Student: An isoleucine sits in a loop of this target, a tetratricopeptide repeat protein from Capnocytophaga, offering a greasy side chain amid lysines and arginines. What suits such a site? We begin with a 70-residue minibinder.

The target is: MLRFCLLCCLIPLFVHGQSVEEIRKAYTSASTTKEHTAQFYQLMQGVSTNTPLLQAYKGAALMMYAKQSGKLRQSLKEGKALIESAIEKEPENIELRMVRLSVQEHLPKIVPYRSDIEEDRKYIHEHIAQQPQPLKKYIENYFKDK

The starting binder is: DAKEELRRIFRAYLQGDVGEEAVLSSFRSVFKNHGISVDEVEDLLKRARENKASLEETMEFVLLLLSDPE

A model of the two together, with the target as the first chain:
Amino acid sequence: MLRFCLLCCLIPLFVHGQSVEEIRKAYTSASTTKEHTAQFYQLMQGVSTNTPLLQAYKGAALMMYAKQSGKLRQSLKEGKALIESAIEKEPENIELRMVRLSVQEHLPKIVPYRSDIEEDRKYIHEHIAQQPQPLKKYIENYFKDK
Amino acid sequence: DAKEELRRIFRAYLQGDVGEEAVLSSFRSVFKNHGISVDEVEDLLKRARENKASLEETMEFVLLLLSDPE
Repeated sequence: MLRFCLLCCLIPLFVHGQSVEEIRKAYTSASTTKEHTAQFYQLMQGVSTNTPLLQAYKGAALMMYAKQSGKLRQSLKEGKALIESAIEKEPENIELRMVRLSVQEHLPKIVPYRSDIEEDRKYIHEHIAQQPQPLKKYIENYFKDK
Repeated sequence: DAKEELRRIFRAYLQGDVGEEAVLSSFRSVFKNHGISVDEVEDLLKRARENKASLEETMEFVLLLLSDPE
């Protein structure tokens, strides 16, 4: 009884405690293994999508996890819609462009969501110098040599 | 079953017993038998070629599509 109540108290703190910094950290490794992809997906399930940025990360989680979800087409469709809607709301937000770029570069090549790669790379290249830290470094790290 | 047929011919391809065209012909046959239009299969194969998707990647995605409830 007491142990169950303690778990319930921690769950609300976890949901309210998710920050952009924690999401960015998890996103950095989200594509490296199936387990990391699933962990990022679970993280984003607990996040309110009350900003375009959070909406885009949730869309990315859906698309990256789609092959493991048992709902391939539904997950790809919903994830794409979340990313595109977020960018439509904030078309000049460089972080949203990086999220779309990373999704399109890591999806299977036969998925018909690859047409914005060159546009988003160009946008990021042209605007990254004006970005404040820590955002600038976070985006620069995506482009580090493989 | 359709997934097993695709796995079998892909294994034969990897062993050098059949060519790539035999695998692609099996994609068309399996999709036709599942009510997926020829246009959808040809579009998928066109995207795979244009984007330089490997036959392995294409095979994996086809198997996932056949298992998708939608």

Tutor: That is the target's Ile110, and the site also takes in a second stretch around its Lys67, Leu72 and Arg73. All the structures and binding outcomes here are computed, not measured. Each step alters the current lead, meaning the best binder so far.

Student: The first step changes Glu57 to Arg and Glu70 to Pro. Glu57, in helix 4, rests against the target's Pro108 and hydrogen-bonds to its Lys109 backbone, while Glu70, in the tail, grazes its Arg73 and Gln74. What happens?

Tutor: Predicted binding is much weaker, and no reliable pose emerges. Reversing a charge beside the target's Lys109 may be unfavorable, but the two changes can't be separated here.

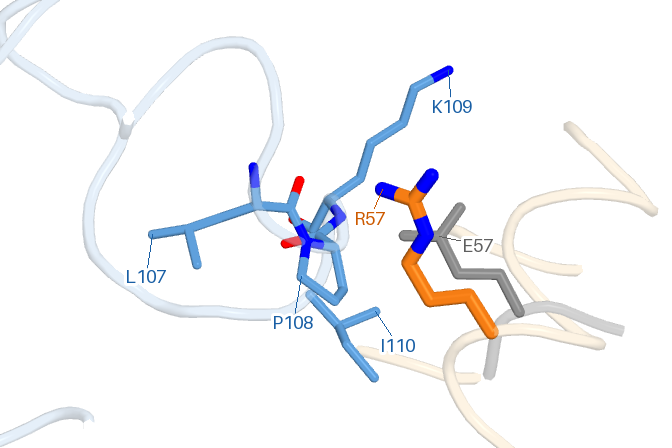
Glu57 to Arg is overlaid on the earlier pose, with the old side chain gray, the new one orange, and target Leu107, Pro108, Lys109 and Ile110 blue. Here and below, any dashes link polar atoms that lie close in one sampled model; only those that persist from model to model count as bonds in the text.

Student: What about Pro69 to Asn? This tail proline only brushes the target's Gly70.

Tutor: The predicted effect is negative. Asn69 gains a hydrogen bond to the target's Arg73, so the contacts don't explain the loss. Perhaps proline's rigidity helps hold the tail in place.

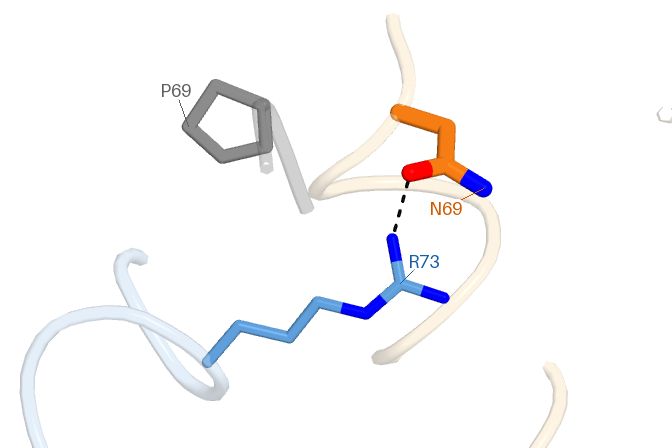
Pro69 to Asn is shown by target Arg73, with the old binder overlaid on the new pose.

Student: Next come Phe61 to Ala and Leu65 to Thr, both in helix 4. Phe61 nestles against the target's Leu72, Ile110 and Val111, and Leu65 against its Leu72 and Arg73.

Tutor: Predicted affinity is far lower, with no dependable placement of the binder. Both changes remove hydrophobic surface, which probably hollows out the interface, though neither can be blamed alone.

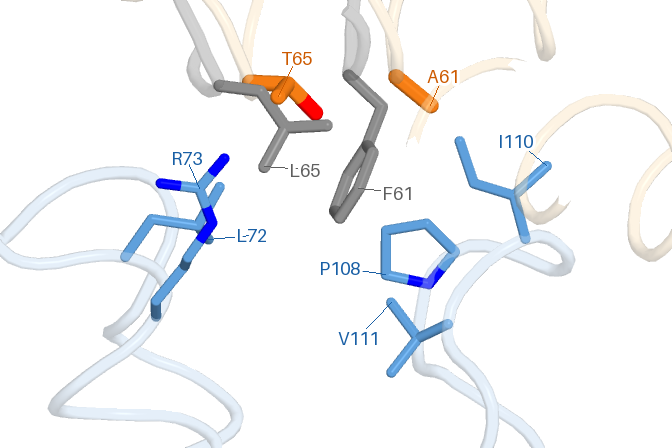
Phe61 to Ala and Leu65 to Thr are overlaid on the earlier pose, by target Leu72, Arg73, Pro108, Ile110 and Val111.

Student: And Glu57 to Ala with Phe61 to Met? The glutamate meets the target's Pro108 and Lys109, and the ring meets that same hydrophobic trio.

Tutor: This is expected to be a much weaker binder, and its pose is uncertain. Flexible methionine may be a poor substitute for a flat ring, but losing the glutamate could also matter.

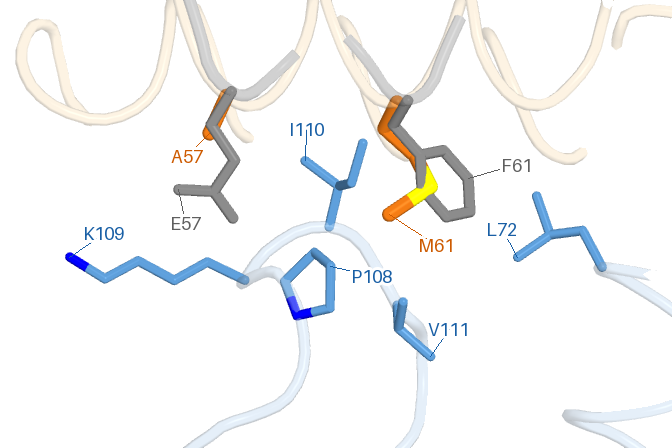
Phe61 to Met and Glu57 to Ala are overlaid on the earlier pose, by target Leu72 and Pro108 through Val111.

Student: Val41, in helix 3, has no lasting contact with the target. What does Val41 to Ile do?

Tutor: Predicted binding is about the same, so the starting design remains the current lead. Isoleucine makes no lasting contact either, and its extra carbon seems to be tolerated.

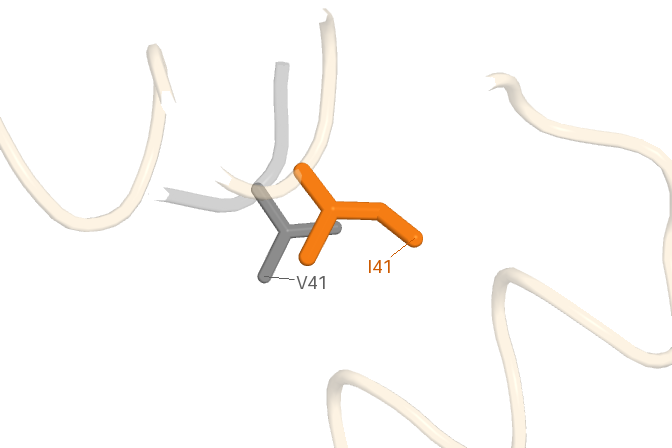
Val41 to Ile is shown with no target residue near enough to draw.

Student: How about Leu65 to Asn, where the leucine lies against the target's Leu72 and Arg73?

Tutor: The predicted effect is strongly negative, and no trustworthy pose remains. Asparagine is close to leucine in size but polar, which suggests that this position needs a hydrophobic side chain.

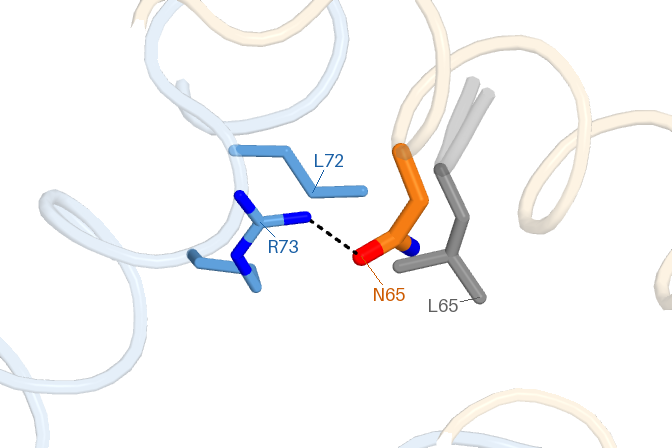
Leu65 to Asn is shown with target Leu72 and Arg73.

Student: Then Glu70 to Ala, at the tail residue that skims the target's Arg73 and Gln74?

Tutor: Predicted affinity is essentially unchanged. Alanine still just reaches the target's Arg73, so the acidic side chain probably adds little here.

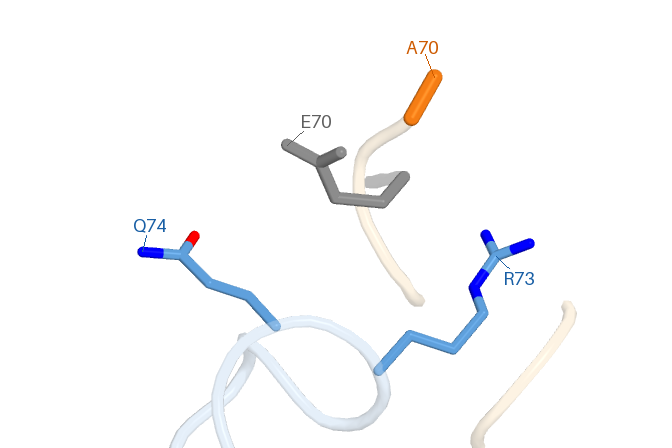
Glu70 to Ala appears beside target Arg73 and Gln74.

Student: Glu60, in helix 4, forms a salt bridge with the target's Lys67. What comes of Glu60 to Trp?

Tutor: Predicted binding is far weaker, and the binder can't be placed with confidence. Tryptophan removes the charge pairing and adds a large ring, and either could be responsible.

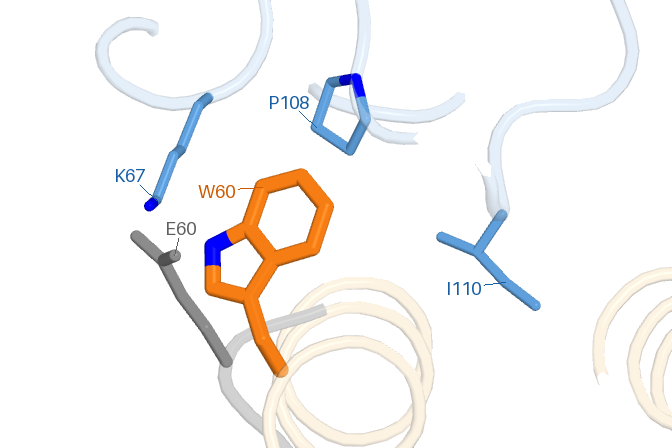
Glu60 to Trp is shown with target Lys67, Pro108 and Ile110.

Student: Now Gln15 to Asn with Arg47 to Ser. Gln15, in helix 1, has no stable target contact. Arg47, in helix 3, hydrogen-bonds to the target's Ile110 backbone and leans on its Pro112.

Tutor: Predicted binding is stronger, and this becomes the current lead. Asn15 still has no stable contact, while Ser47 hydrogen-bonds to the backbone of the target's Lys109, Ile110 and Val111 and touches its Ile110 and Pro112. The binder's Ile36, Asn51 and Ala53 gain contacts with the target's Arg73, Arg114 and Lys109, respectively, although binder Glu57 loses its hold on the loop and Glu60 its salt bridge. A small hydroxyl side chain plausibly lets the target loop settle closer, but this step doesn't isolate it.

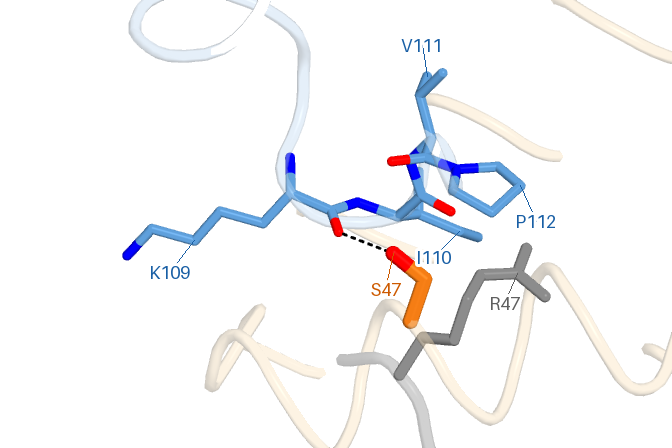
Arg47 to Ser is shown with target Lys109, Ile110, Val111 and Pro112.

Student: What of Asp43 to Glu, in helix 3, where the aspartate just grazes the target's Pro112?

Tutor: The predicted effect is neutral, so the change isn't kept. The longer glutamate sits more fully against that proline, apparently to little benefit.

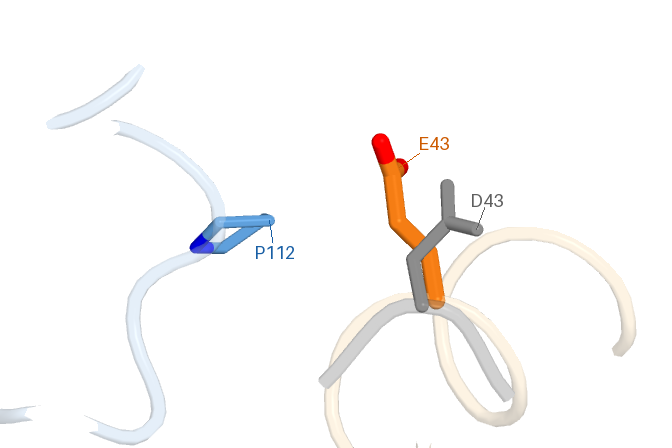
Asp43 to Glu appears next to target Pro112.

Student: And Phe61 to Ala alone? In the current lead, the ring contacts the target's Leu72, Leu76, Ile110 and Val111.

Tutor: Predicted affinity is much lower, with no credible pose. This time the loss belongs to one change. The ring links both stretches of the site, and a methyl group is presumably too small to span them.

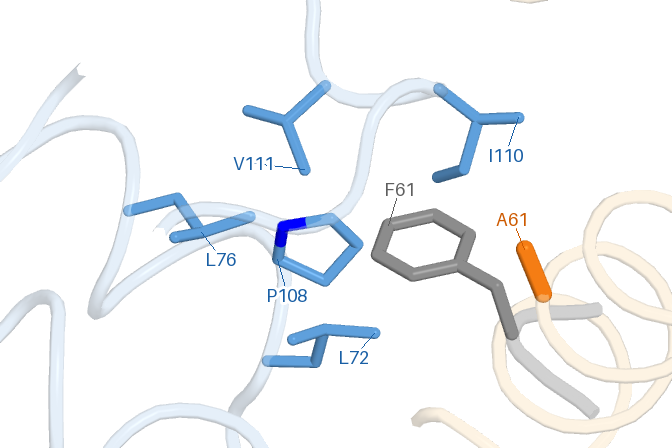
Phe61 to Ala is shown among target Leu72, Leu76, Pro108, Ile110 and Val111.

Student: Lys52, in a binder loop, hardly reaches the target's Lys109. Does Lys52 to Arg matter?

Tutor: Predicted binding stays about level, and lysine is retained. Arginine has the same charge and the same marginal contact, which probably explains it.

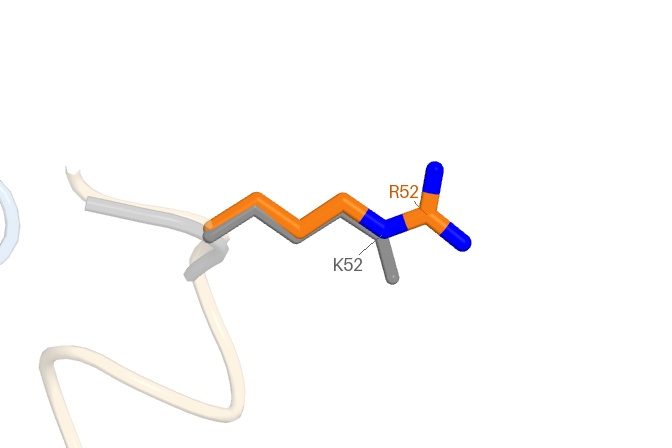
Lys52 to Arg is shown with no target residue close enough to include.

Student: Next is Glu40 to Phe, in helix 3. The glutamate forms salt bridges with the target's Arg73 and Lys77.

Tutor: That variant is expected to be a weaker binder. Phenylalanine lies against the target's Arg73, but this contact seems not to repay the loss of the charge pairing.

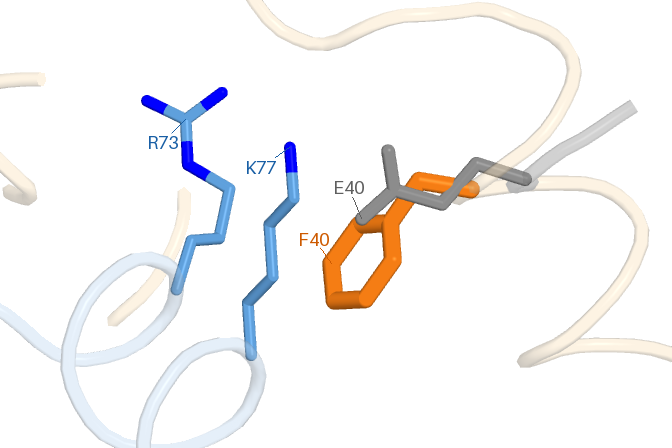
Glu40 to Phe is shown with target Arg73 and Lys77.

Student: What about Arg28 to Phe, in helix 2? The arginine has no persistent contact with the target.

Tutor: Predicted affinity is much higher, and the change joins the current lead. Phe28 has no persistent contact either. Elsewhere, the backbone of binder Gly35 gains a hydrogen bond to the target's Arg73, and binder Glu57 recovers its contacts with target Pro108 and Lys109, while binder Thr58 leaves target Ile110. The effect looks indirect, perhaps through how the binder's helices fit together, but the contacts don't establish a cause.

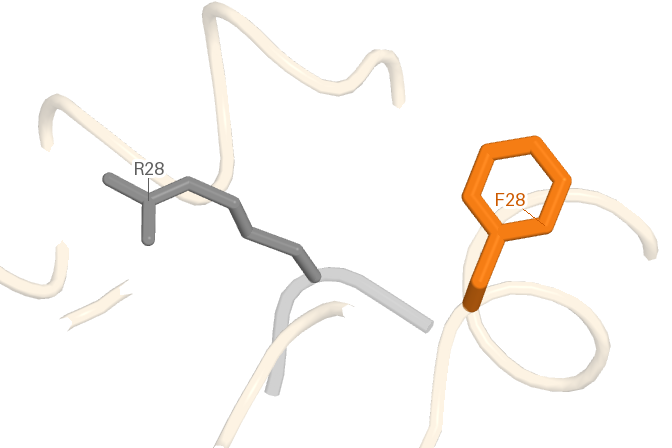
Arg28 to Phe is shown with the old binder overlaid on the new pose and no target residue in range.

Student: Ser54 sits in a binder loop, also without a regular target contact. How does Ser54 to Pro fare?

Tutor: The predicted effect is positive, so the current lead takes on the proline. Pro54 only brushes the target's Lys109, while binder Leu44 loses contact with target Pro112 and binder Asp68 loses a hydrogen bond to the target's Lys71 backbone. Those shifts don't account for a gain. Proline may instead stiffen the loop leading into helix 4.

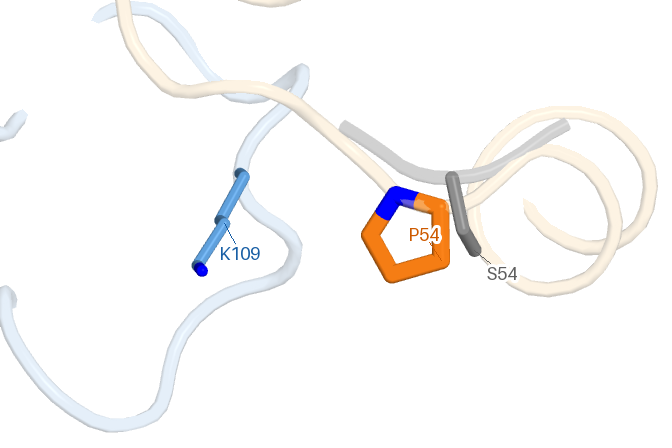
Ser54 to Pro appears near target Lys109.

Student: Its neighbor Ala53 rests against the target's Lys109. What follows from Ala53 to Gln?

Tutor: Much weaker binding is predicted. Gln53 hydrogen-bonds to the target's Lys109 backbone and touches its Lys109 and Ile110, and binder Leu44 regains target Pro112. However, the binder's Asn51 and Glu57 both lose their hydrogen bonds to that same backbone, and Glu57 also leaves target Pro108. The larger side chain seems to make its own contacts at its neighbors' expense.

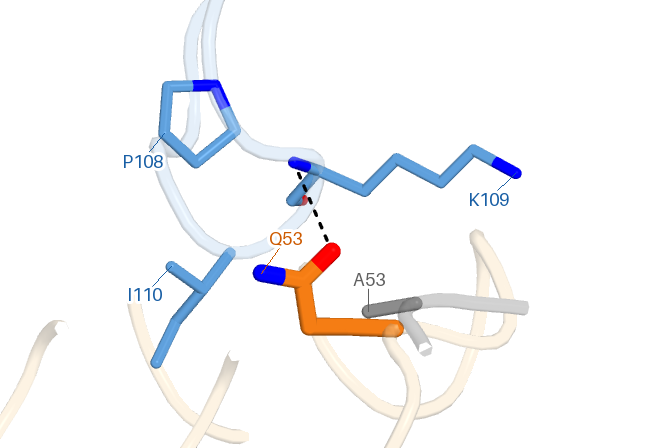
Ala53 to Gln is shown with target Pro108, Lys109 and Ile110.

Student: And Ser47 to Gln? The serine hydrogen-bonds to the target's backbone from Lys109 to Val111 and touches its Ile110 and Pro112.

Tutor: The predicted effect is large and negative. Glutamine still touches both residues but makes none of those hydrogen bonds. Arginine here bonded only to the target's Ile110, so long side chains appear to suit this loop less well than serine.

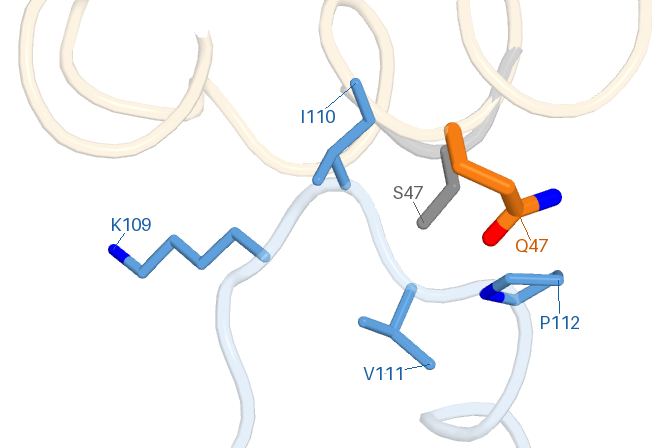
Ser47 to Gln appears with target Lys109, Ile110, Val111 and Pro112.

Student: Ile36, in a binder loop, leans on the target's Arg73. What about Ile36 to Val?

Tutor: Predicted affinity is about the same, and isoleucine stays. Valine keeps that contact, which may be all this position needs, although binder Leu65 loses touch with target Leu72.

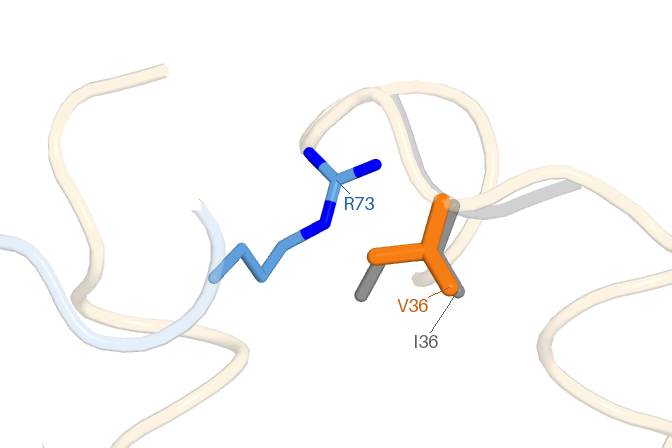
Ile36 to Val is shown beside target Arg73.

Student: Then Leu65 to Glu, where the leucine meets the target's Leu72 and Arg73?

Tutor: This is expected to be a far weaker binder. Glutamate touches both residues but forms no salt bridge with the arginine. Binder Phe61 loses target Pro108, while binder Thr58 regains target Ile110. As with asparagine, the likely cost is placing a polar group against a hydrophobic patch.

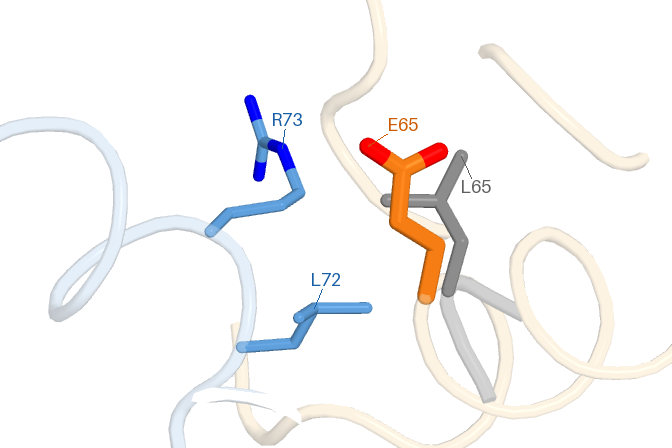
Leu65 to Glu appears with target Leu72 and Arg73.

Student: Which design comes out best overall?

Tutor: The one carrying Gln15 to Asn, Arg28 to Phe, Arg47 to Ser and Ser54 to Pro. Its predicted binding is much stronger than the starting design's, and its interface is modelled with confidence.

Its sequence is: DAKEELRRIFRAYLNGDVGEEAVLSSFFSVFKNHGISVDEVEDLLKSARENKAPLEETMEFVLLLLSDPE

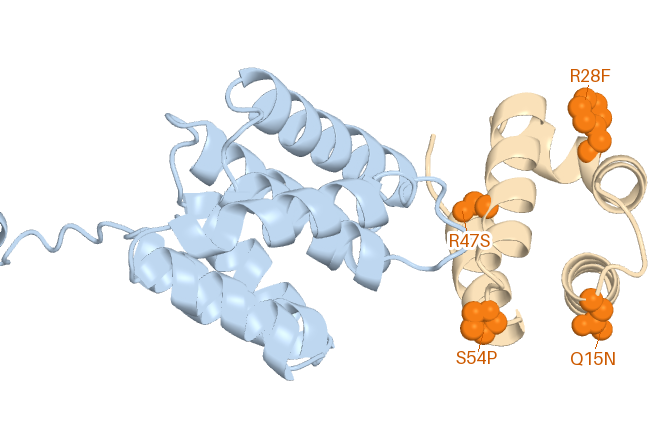
The whole final complex shows the target in pale blue and the binder in pale orange, with side chains that differ from the start as orange spheres.

Student: So what does this target want from a binder?

Tutor: The predictions favor a hydrophobic center on helix 4. The binder's Phe61 spans the target's Leu72, Leu76, Pro108, Ile110 and Val111, and its Leu65 covers target Leu72 and Arg73. Along the target's Ile110 loop, they favor small side chains and hydrogen bonds to the backbone: serine at binder position 47, and alanine at 53, which seems to leave room for Asn51 and Glu57 to reach the target's Lys109 backbone.

Around that center, they favor keeping the binder's acidic Glu40 and Glu60 opposite the target's Arg73 and Lys67. They also favor Phe28 and Pro54, which make little or no target contact and may work by shaping the binder itself.

The changes to avoid, by these predictions, are shrinking Phe61, making position 65 polar or charged, putting a long side chain such as glutamine at 47 or 53, and trading Glu40 or Glu60 for an aromatic ring. A new hydrogen bond is not enough to recommend a change, since Asn69 and Gln53 each make one and predicted affinity is lower with either.